# Fitting a minibinder to SsrA-binding protein

This site on SsrA-binding protein from Alphaproteobacteria poses a mixed chemical problem. Aliphatic side chains and exposed backbone lie among lysines and arginines, so a binder has to cover a nonpolar surface while accommodating the polar groups around it. All structures here, and all judgments of whether a mutation helped or hurt binding, were computed rather than measured.

Target sequence: MTGRVAENRRARHDYQIEETVEAGLILTGSEVKSLRSGRASIAESYASEENGNLVLINANIPIYPAARENHEPKRMRTLLMKAKERDKYLNMIRRDGYTLVPLSLYFNQKGVAKLSIGLAKGRKKHDKREASKQRDWDRQKHRLLKEH

Starting minibinder: MKVKDLEINGIKVKKFVYDEDFDMATIQLKKGKEQAVLQRDEDKEVYKLNVDDGIDVEDIIELFKKALKSKGLEYFIPDDFDEKIKSEYEDDLE

Here is the predicted structure of the unmutated complex.
């Protein structure tokens, strides 16, 4: 089963995407079923570093109503890729001012959920709204880490 | 012996989960900084494999089989189990 589940349509407008990389995700059963209904959102998501790994923050996979036990919709999710690629991108984020921008979430031909991520050194507007938005994300990220 | 104590060639089980609601089994593996995830969705018969380069896929398969057997889930291991997992891992086709 294949098909795009979510798209960050503003990403290519907001950033100059220099290259893309595909990553896997560790998903629960309720998340897989939810994604197959096609209601996920990655528009407000971003990739970040956590303990030497790349993680996806603030991606919304809604609960699956039929599940007895569900996932936290915006939980942090570890991104999986080959170690060489992961280390390359971590270094670029740390040293070279690059940002990893989630582009699309989809199922490949084998039915495996994948995230396409853009590598960008894009223009950002610096204003009070961006600073305020960053503080909100920092608070939300801190809460998510406490829960795990 | 519990699943968390299984080990092959320095590859250790970080987490094993069976989700009975969706008949889905997931194993997370670690070898130093290298990690691998293998997940089986029986309804779709799809083998989900994401792995760092330093982990031998043969060892991943054997660890998953051991974990499944120890939990009474041997029916998750069809005749083409190894081939399907290797196919997902070895996607360096022409």

In the starting model, the strands of the 94-residue binder lay against target I26, L80 and V112, while its loops and second helix reached the surrounding basic residues. Each variant was made from, and compared with, the best design so far, called the template. All mutations were in the binder.

## M24R and K44P

Binder M24, in strand 2, rested on target T28 and G29, and loop residue K44 lay against target R36. On this prediction, M24R with K44P would make binding weaker. The variant could not be placed reliably. Added charge near a basic surface or a stiffened loop may have been responsible.

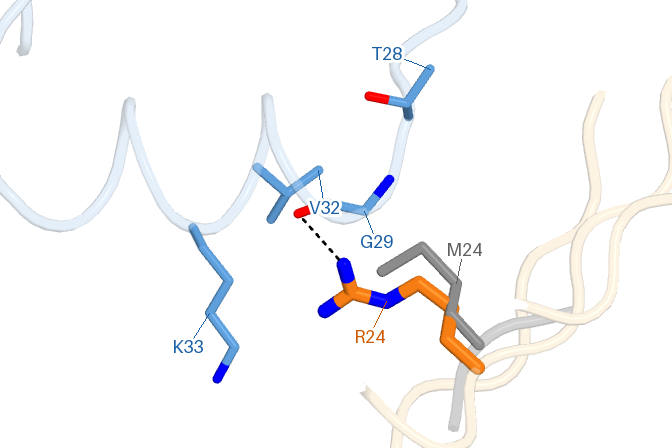
M24R near target T28, G29, V32 and K33, with the old side chain gray, the new one orange and target residues blue. These views use one predicted model apiece and draw its polar contacts as dashes; only those that persist from model to model count as bonds in the text.

## D19L and E34M

Binder D19, in strand 1, grazed target G29 and S30, and E34, in strand 3, just reached target A83. Predicted affinity declined from the template when both were mutated. No dependable pose emerged, but losing these acids may have reduced general attraction to the basic site.

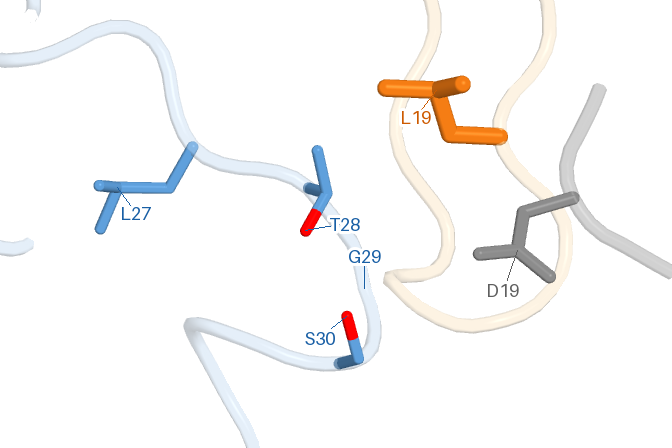
D19L near target L27, T28, G29 and S30, with the variant laid onto the earlier pose.

## E20I and D21E

In a binder loop, E20 had no lasting contact, while D21 formed a salt bridge with target R68. Compared with the template, the pair was predicted to enhance affinity greatly.

E21 lay against target A67 and R68 and hydrogen-bonded to the backbone of R68 and E69, probably helped by its extra methylene. I20 stayed off the interface, although its contribution was not isolated. Among other changes, binder E42 gained a salt bridge to target K33, and binder D52 lost its bridge to target R86. Both mutations entered the template.

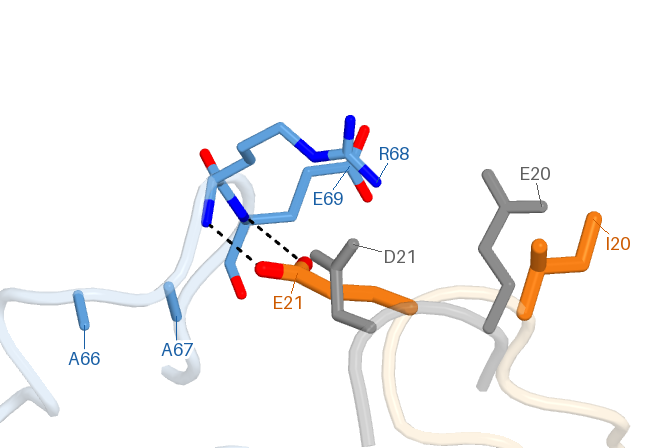
D21E and E20I beside target A66, A67, R68 and E69.

## N50E and D52Q

Binder N50, in strand 4, touched target L80 and M81, and loop residue D52 touched target K82 and A83. They hydrogen-bonded to the backbone of M81 and A83, respectively. On this prediction, the mutations would make binding far weaker. The pose was uncertain, so disruption of those backbone bonds was only a possible explanation.

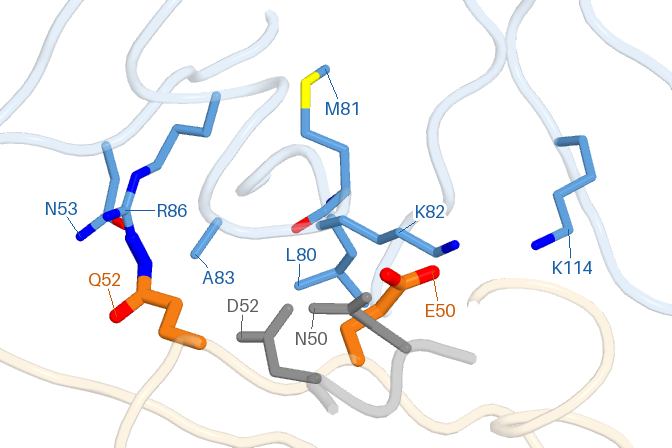
N50E and D52Q near target L80, M81, K82, A83 and R86.

## S87E and D92F

In helix 2 of the template, S87 made no persistent contact and D92 brushed target E22. The computed affinity of this variant fell below the template's.

F92 settled against target K82 and the pose shifted. Binder D52 regained target R86, but binder D53 lost its salt bridge to target K82 and binder L49 left target L80. The rearrangement may have cost more than it returned.

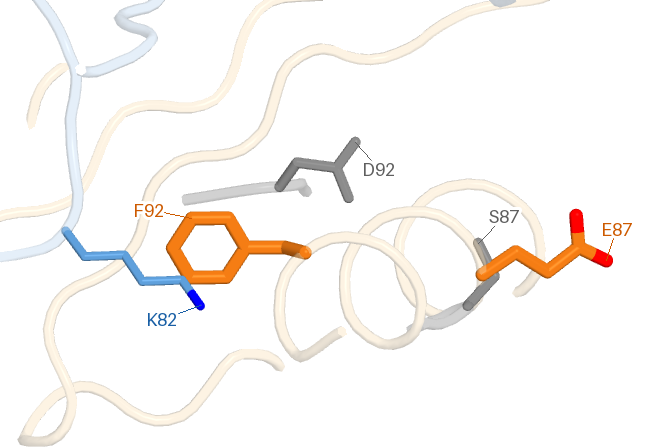
D92F and S87E with target K82, the old binder laid onto the new pose.

## F22Y, N50D and L93M

Binder loop residue F22 sat among target G29, S30, K33, Y64 and A67. Binder N50 bonded to the backbone of target M81, while L93, in helix 2, had no regular partner. Together the mutations were predicted to reduce affinity sharply.

Y22 lost target A67, D50 kept only target L80, and M93 remained unengaged. The added hydroxyl may have fitted poorly, and aspartate lacks asparagine's side-chain hydrogen-bond donor.

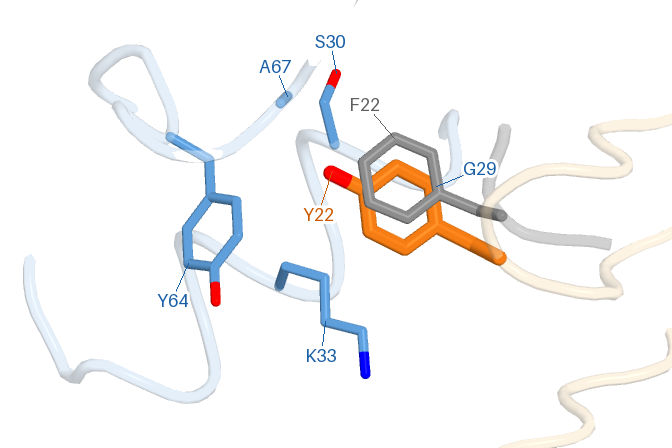
F22Y among target G29, S30, K33, Y64 and A67.

## F22Y, D53E and L93M

The mutations of enclosed F22 and unengaged L93 recurred, now with one at binder loop residue D53, which paired with target K82. On this prediction, binding would be much weaker. No trustworthy pose was available. The repeated loss cast suspicion on F22Y, given its place in the interface, but it was never separated from L93M.

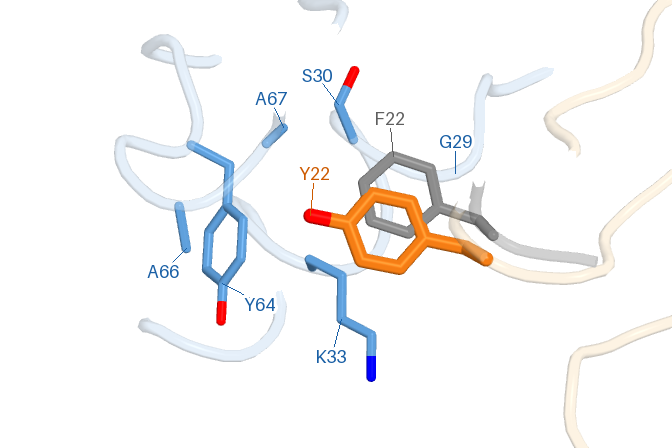
F22Y with target G29, S30, K33, Y64, A66 and A67.

## D53S and D91Y

Binder D53 formed a salt bridge with target K82, as D91, in helix 2, did with target K110. The predicted result was a large decline in affinity from the template. S53 held no stable contact, and Y91 merely leaned on target K110. Neutral side chains apparently could not replace the charge pairing.

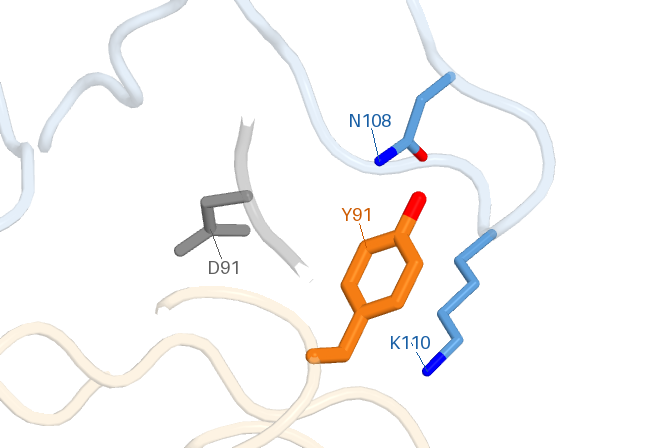
D91Y near target N108 and K110, with the old binder laid onto the new pose.

## L49I and L93F

Binder L49, in strand 4, touched target L80, while binder L93 had no consistent contact. Compared with the template, this pair was predicted to reduce affinity greatly.

I49 reached target G24 as well as L80, and F93 met target K82. However, the pose moved and binder D53 lost its salt bridge to that lysine, which the added packing may not have offset.

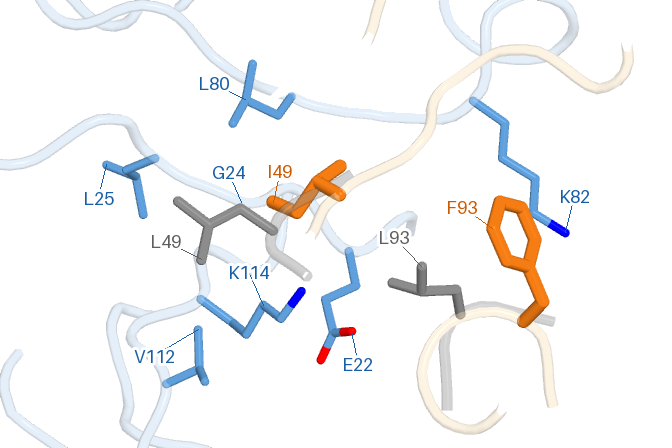
L49I and L93F near target G24, L25, L80, K82 and V112.

## K14T and D91E

Binder K14, in strand 1, skimmed target N53, and binder D91 paired with target K110. On this prediction, the mutations would weaken binding. T14 lost its marginal contact, but E91 kept the salt bridge and hydrogen bonds appeared elsewhere. The contacts did not explain the decline.

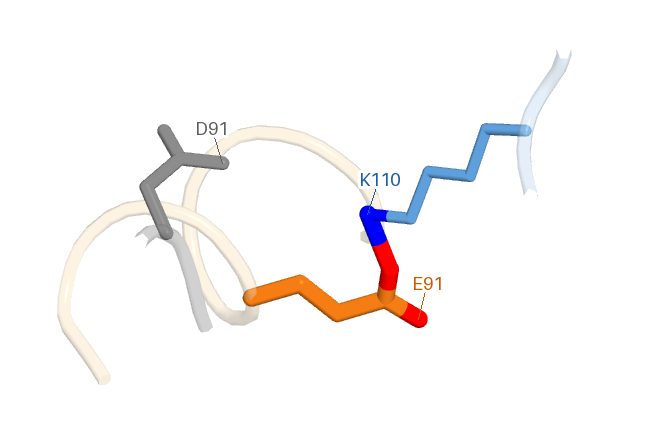
D91E beside target K110, with the old binder laid onto the new pose.

## E34Q and Y47H

Binder E34 lightly touched target A83, and Y47, in strand 4, rested on target V112. Modelled affinity declined from the template. Q34 made no lasting contact and H47 only grazed the valine, perhaps because a smaller, more polar ring covered it less well.

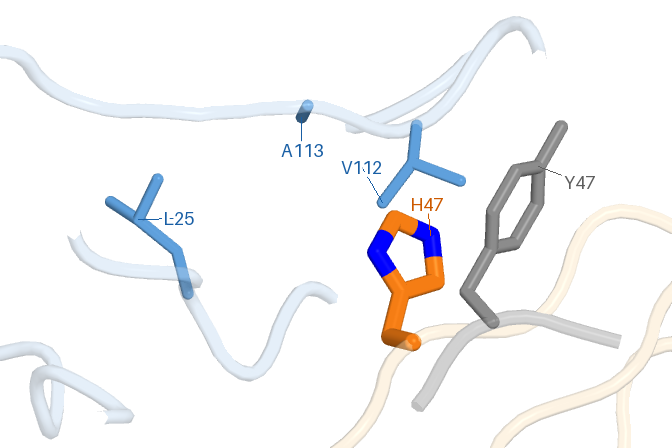
Y47H near target L25, V112 and A113, with the old binder laid onto the new pose.

## Q35W and E94H

Binder Q35, in strand 3, brushed target L80, M81 and R86, while the binder's terminal E94 had no regular partner. The pair was predicted to reduce affinity. W35 lay against target L80 and H94 stayed free, leaving no clear structural reason for the loss.

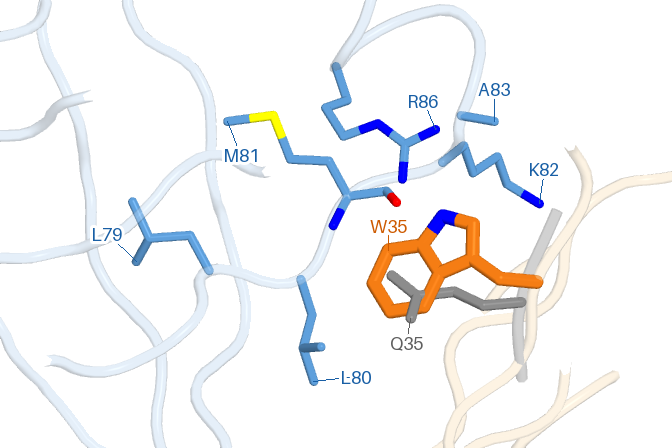
Q35W near target L80, M81, K82, A83 and R86.

## K44Y, K48Q and S87E

In the template, none of K44 in its loop, K48 in strand 4 or S87 in helix 2 held a persistent target contact. On this prediction, the mutations would make binding stronger.

The pose shifted, and Y44 spread across target V32, K33 and R36, hydrogen-bonding to K33. Q48 bonded to the backbone of target L25 and touched L80 and V112, while binder E87 remained unengaged. Replacing idle lysines with neutral groups able to pack and hydrogen-bond probably suited this basic surface, though no mutation was tested alone. All three were carried forward.

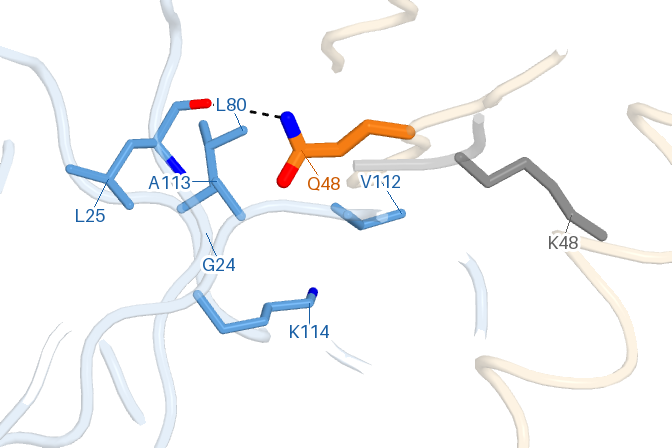
K48Q among target G24, L25, L80, V112, A113 and K114.

## Q35E, V46L and E88H

Binder Q35 now hydrogen-bonded to target N53 and touched R86. Binder V46, in strand 4, fitted against target G111 and V112, and E88, in helix 2, paired with target K110. Predicted affinity fell far below the template's.

E35 formed a salt bridge with target R86, while binder D52 lost its own. L46 lost target V112, and H88 touched target K110 without a salt bridge. Competition for the arginine, poorer fit and lost charge could each have contributed.

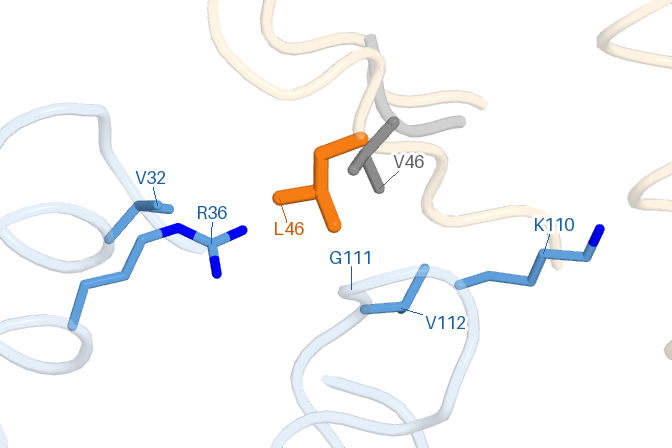
V46L near target V32, R36, K110, G111 and V112.

## D19Q, V37F and Y44D

Binder D19 skimmed target G29 and S30, and binder V37, in strand 3, touched target I26 and L80. Binder Y44 covered target V32, K33 and R36. Compared with the template, the variant was predicted to bind less tightly.

Q19 bonded to the backbone of target G29 and F37 kept valine's partners, but D44 disengaged and binder F22 lost target Y64 and A67. Reduced aromatic packing was a plausible cause.

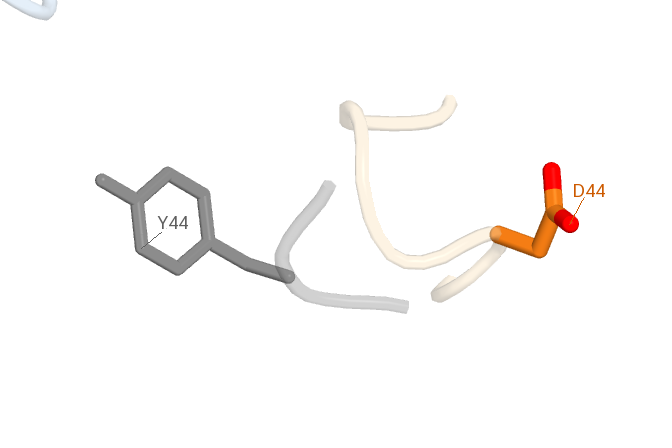
Y44D, with the old binder laid onto the new pose and no target residue close enough to draw.

## Y47F, N50W and L93E

Binder Y47 now only grazed target V112. Binder N50 touched target L80 and bonded to the M81 backbone, and binder L93 was free. On this prediction, the mutations would make binding weaker.

F47 remained marginal, E93 paired with target K82, and W50 spread over target A23, G24, L80, M81 and K114. The backbone bond was gone, suggesting that broader coverage did not replace the amide.

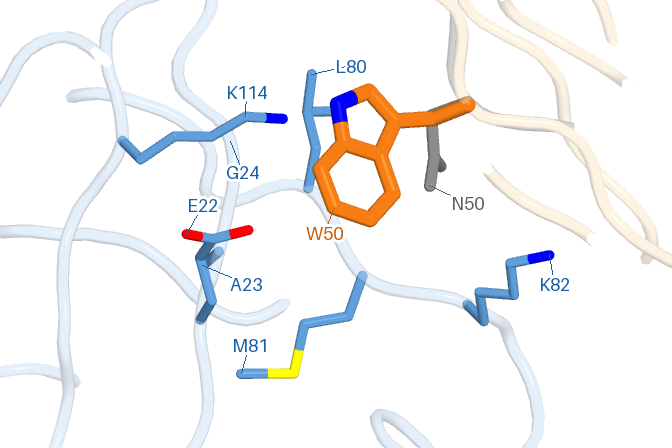
N50W near target A23, G24, L80, M81 and K114.

## D92F and E94R

Binder D92 now made a backbone hydrogen bond to target K82, and binder E94 had no lasting contact. The computed affinity improved over the template, and both mutations were kept.

F92 retained the bond and added packing against target K82, which R94 also brushed. Binder N50 regained packing against target M81. The ring may have covered the lysine's aliphatic stem, but D92F had earlier been part of a losing variant, so the gain may have depended on the changed template or on E94R.

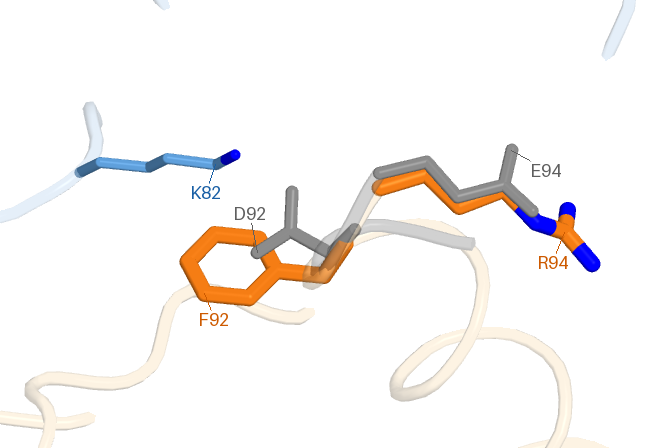
D92F and E94R beside target K82.

## E21R, Y44F and Y47F

Binder E21 bonded to the backbone of target R68 and E69. Binder Y44 engaged target V32, K33 and R36, and binder Y47 skimmed target V112. Compared with the template, these mutations were predicted to reduce affinity greatly.

R21 left the target, F44 kept only target R36, and F47 remained marginal. Charge reversal beside target R68 and removal of the hydroxyl at binder position 44 were both likely costs.

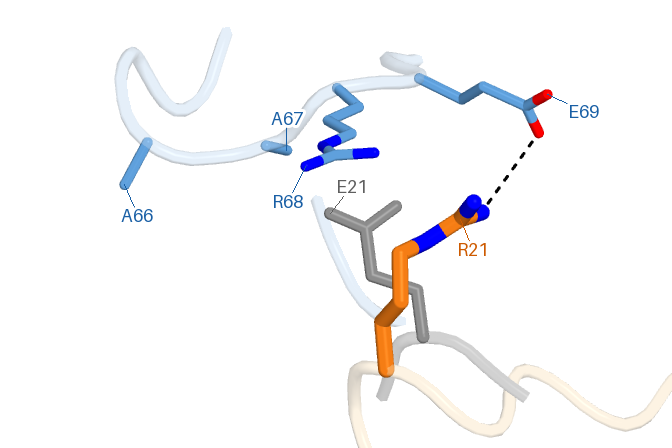
E21R near target A66, A67, R68 and E69.

## The final design

The best design carried E20I, D21E, K44Y, K48Q, S87E, D92F and E94R. It was predicted to bind far better than the starting design, with a confidently modelled interface.

Final sequence: MKVKDLEINGIKVKKFVYDIEFDMATIQLKKGKEQAVLQRDEDYEVYQLNVDDGIDVEDIIELFKKALKSKGLEYFIPDDFDEKIKEEYEDFLR

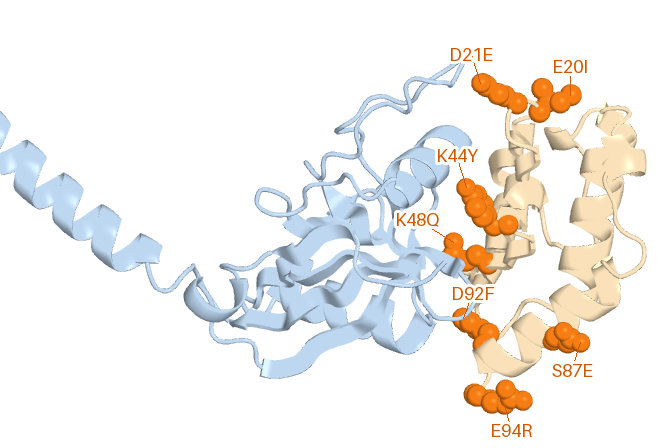
The final complex, with the target pale blue, the binder pale orange and side chains that differ from the start as orange spheres.

## What this target wants from a binder

Because mutations came in groups, preferences at single positions remained inferences. The predictions favored polar side chains that reached target backbone: glutamate at binder position 21 for target R68 and E69, glutamine at 48 for target L25, and asparagine at 50 for target M81. Binder Q39, never varied, bonded similarly to target L27.

For packing, they favored phenylalanine at binder position 22 near target Y64 and A67, tyrosine at 44 across target V32, K33 and R36, and compact valines at 37 and 46 over the aliphatic center. Phenylalanine at 92 suited target K82 in the later template, alongside binder R94. Acids served the rim, with binder D43 meeting target K33, D52 meeting target R86, and E88 and D91 meeting target K110.

The predictions disfavored variants that put arginine at binder position 21 or 24, put tyrosine at 22, or neutralized salt-bridging acids. They also disfavored added bulk that came at the expense of an existing hydrogen bond or charge pair.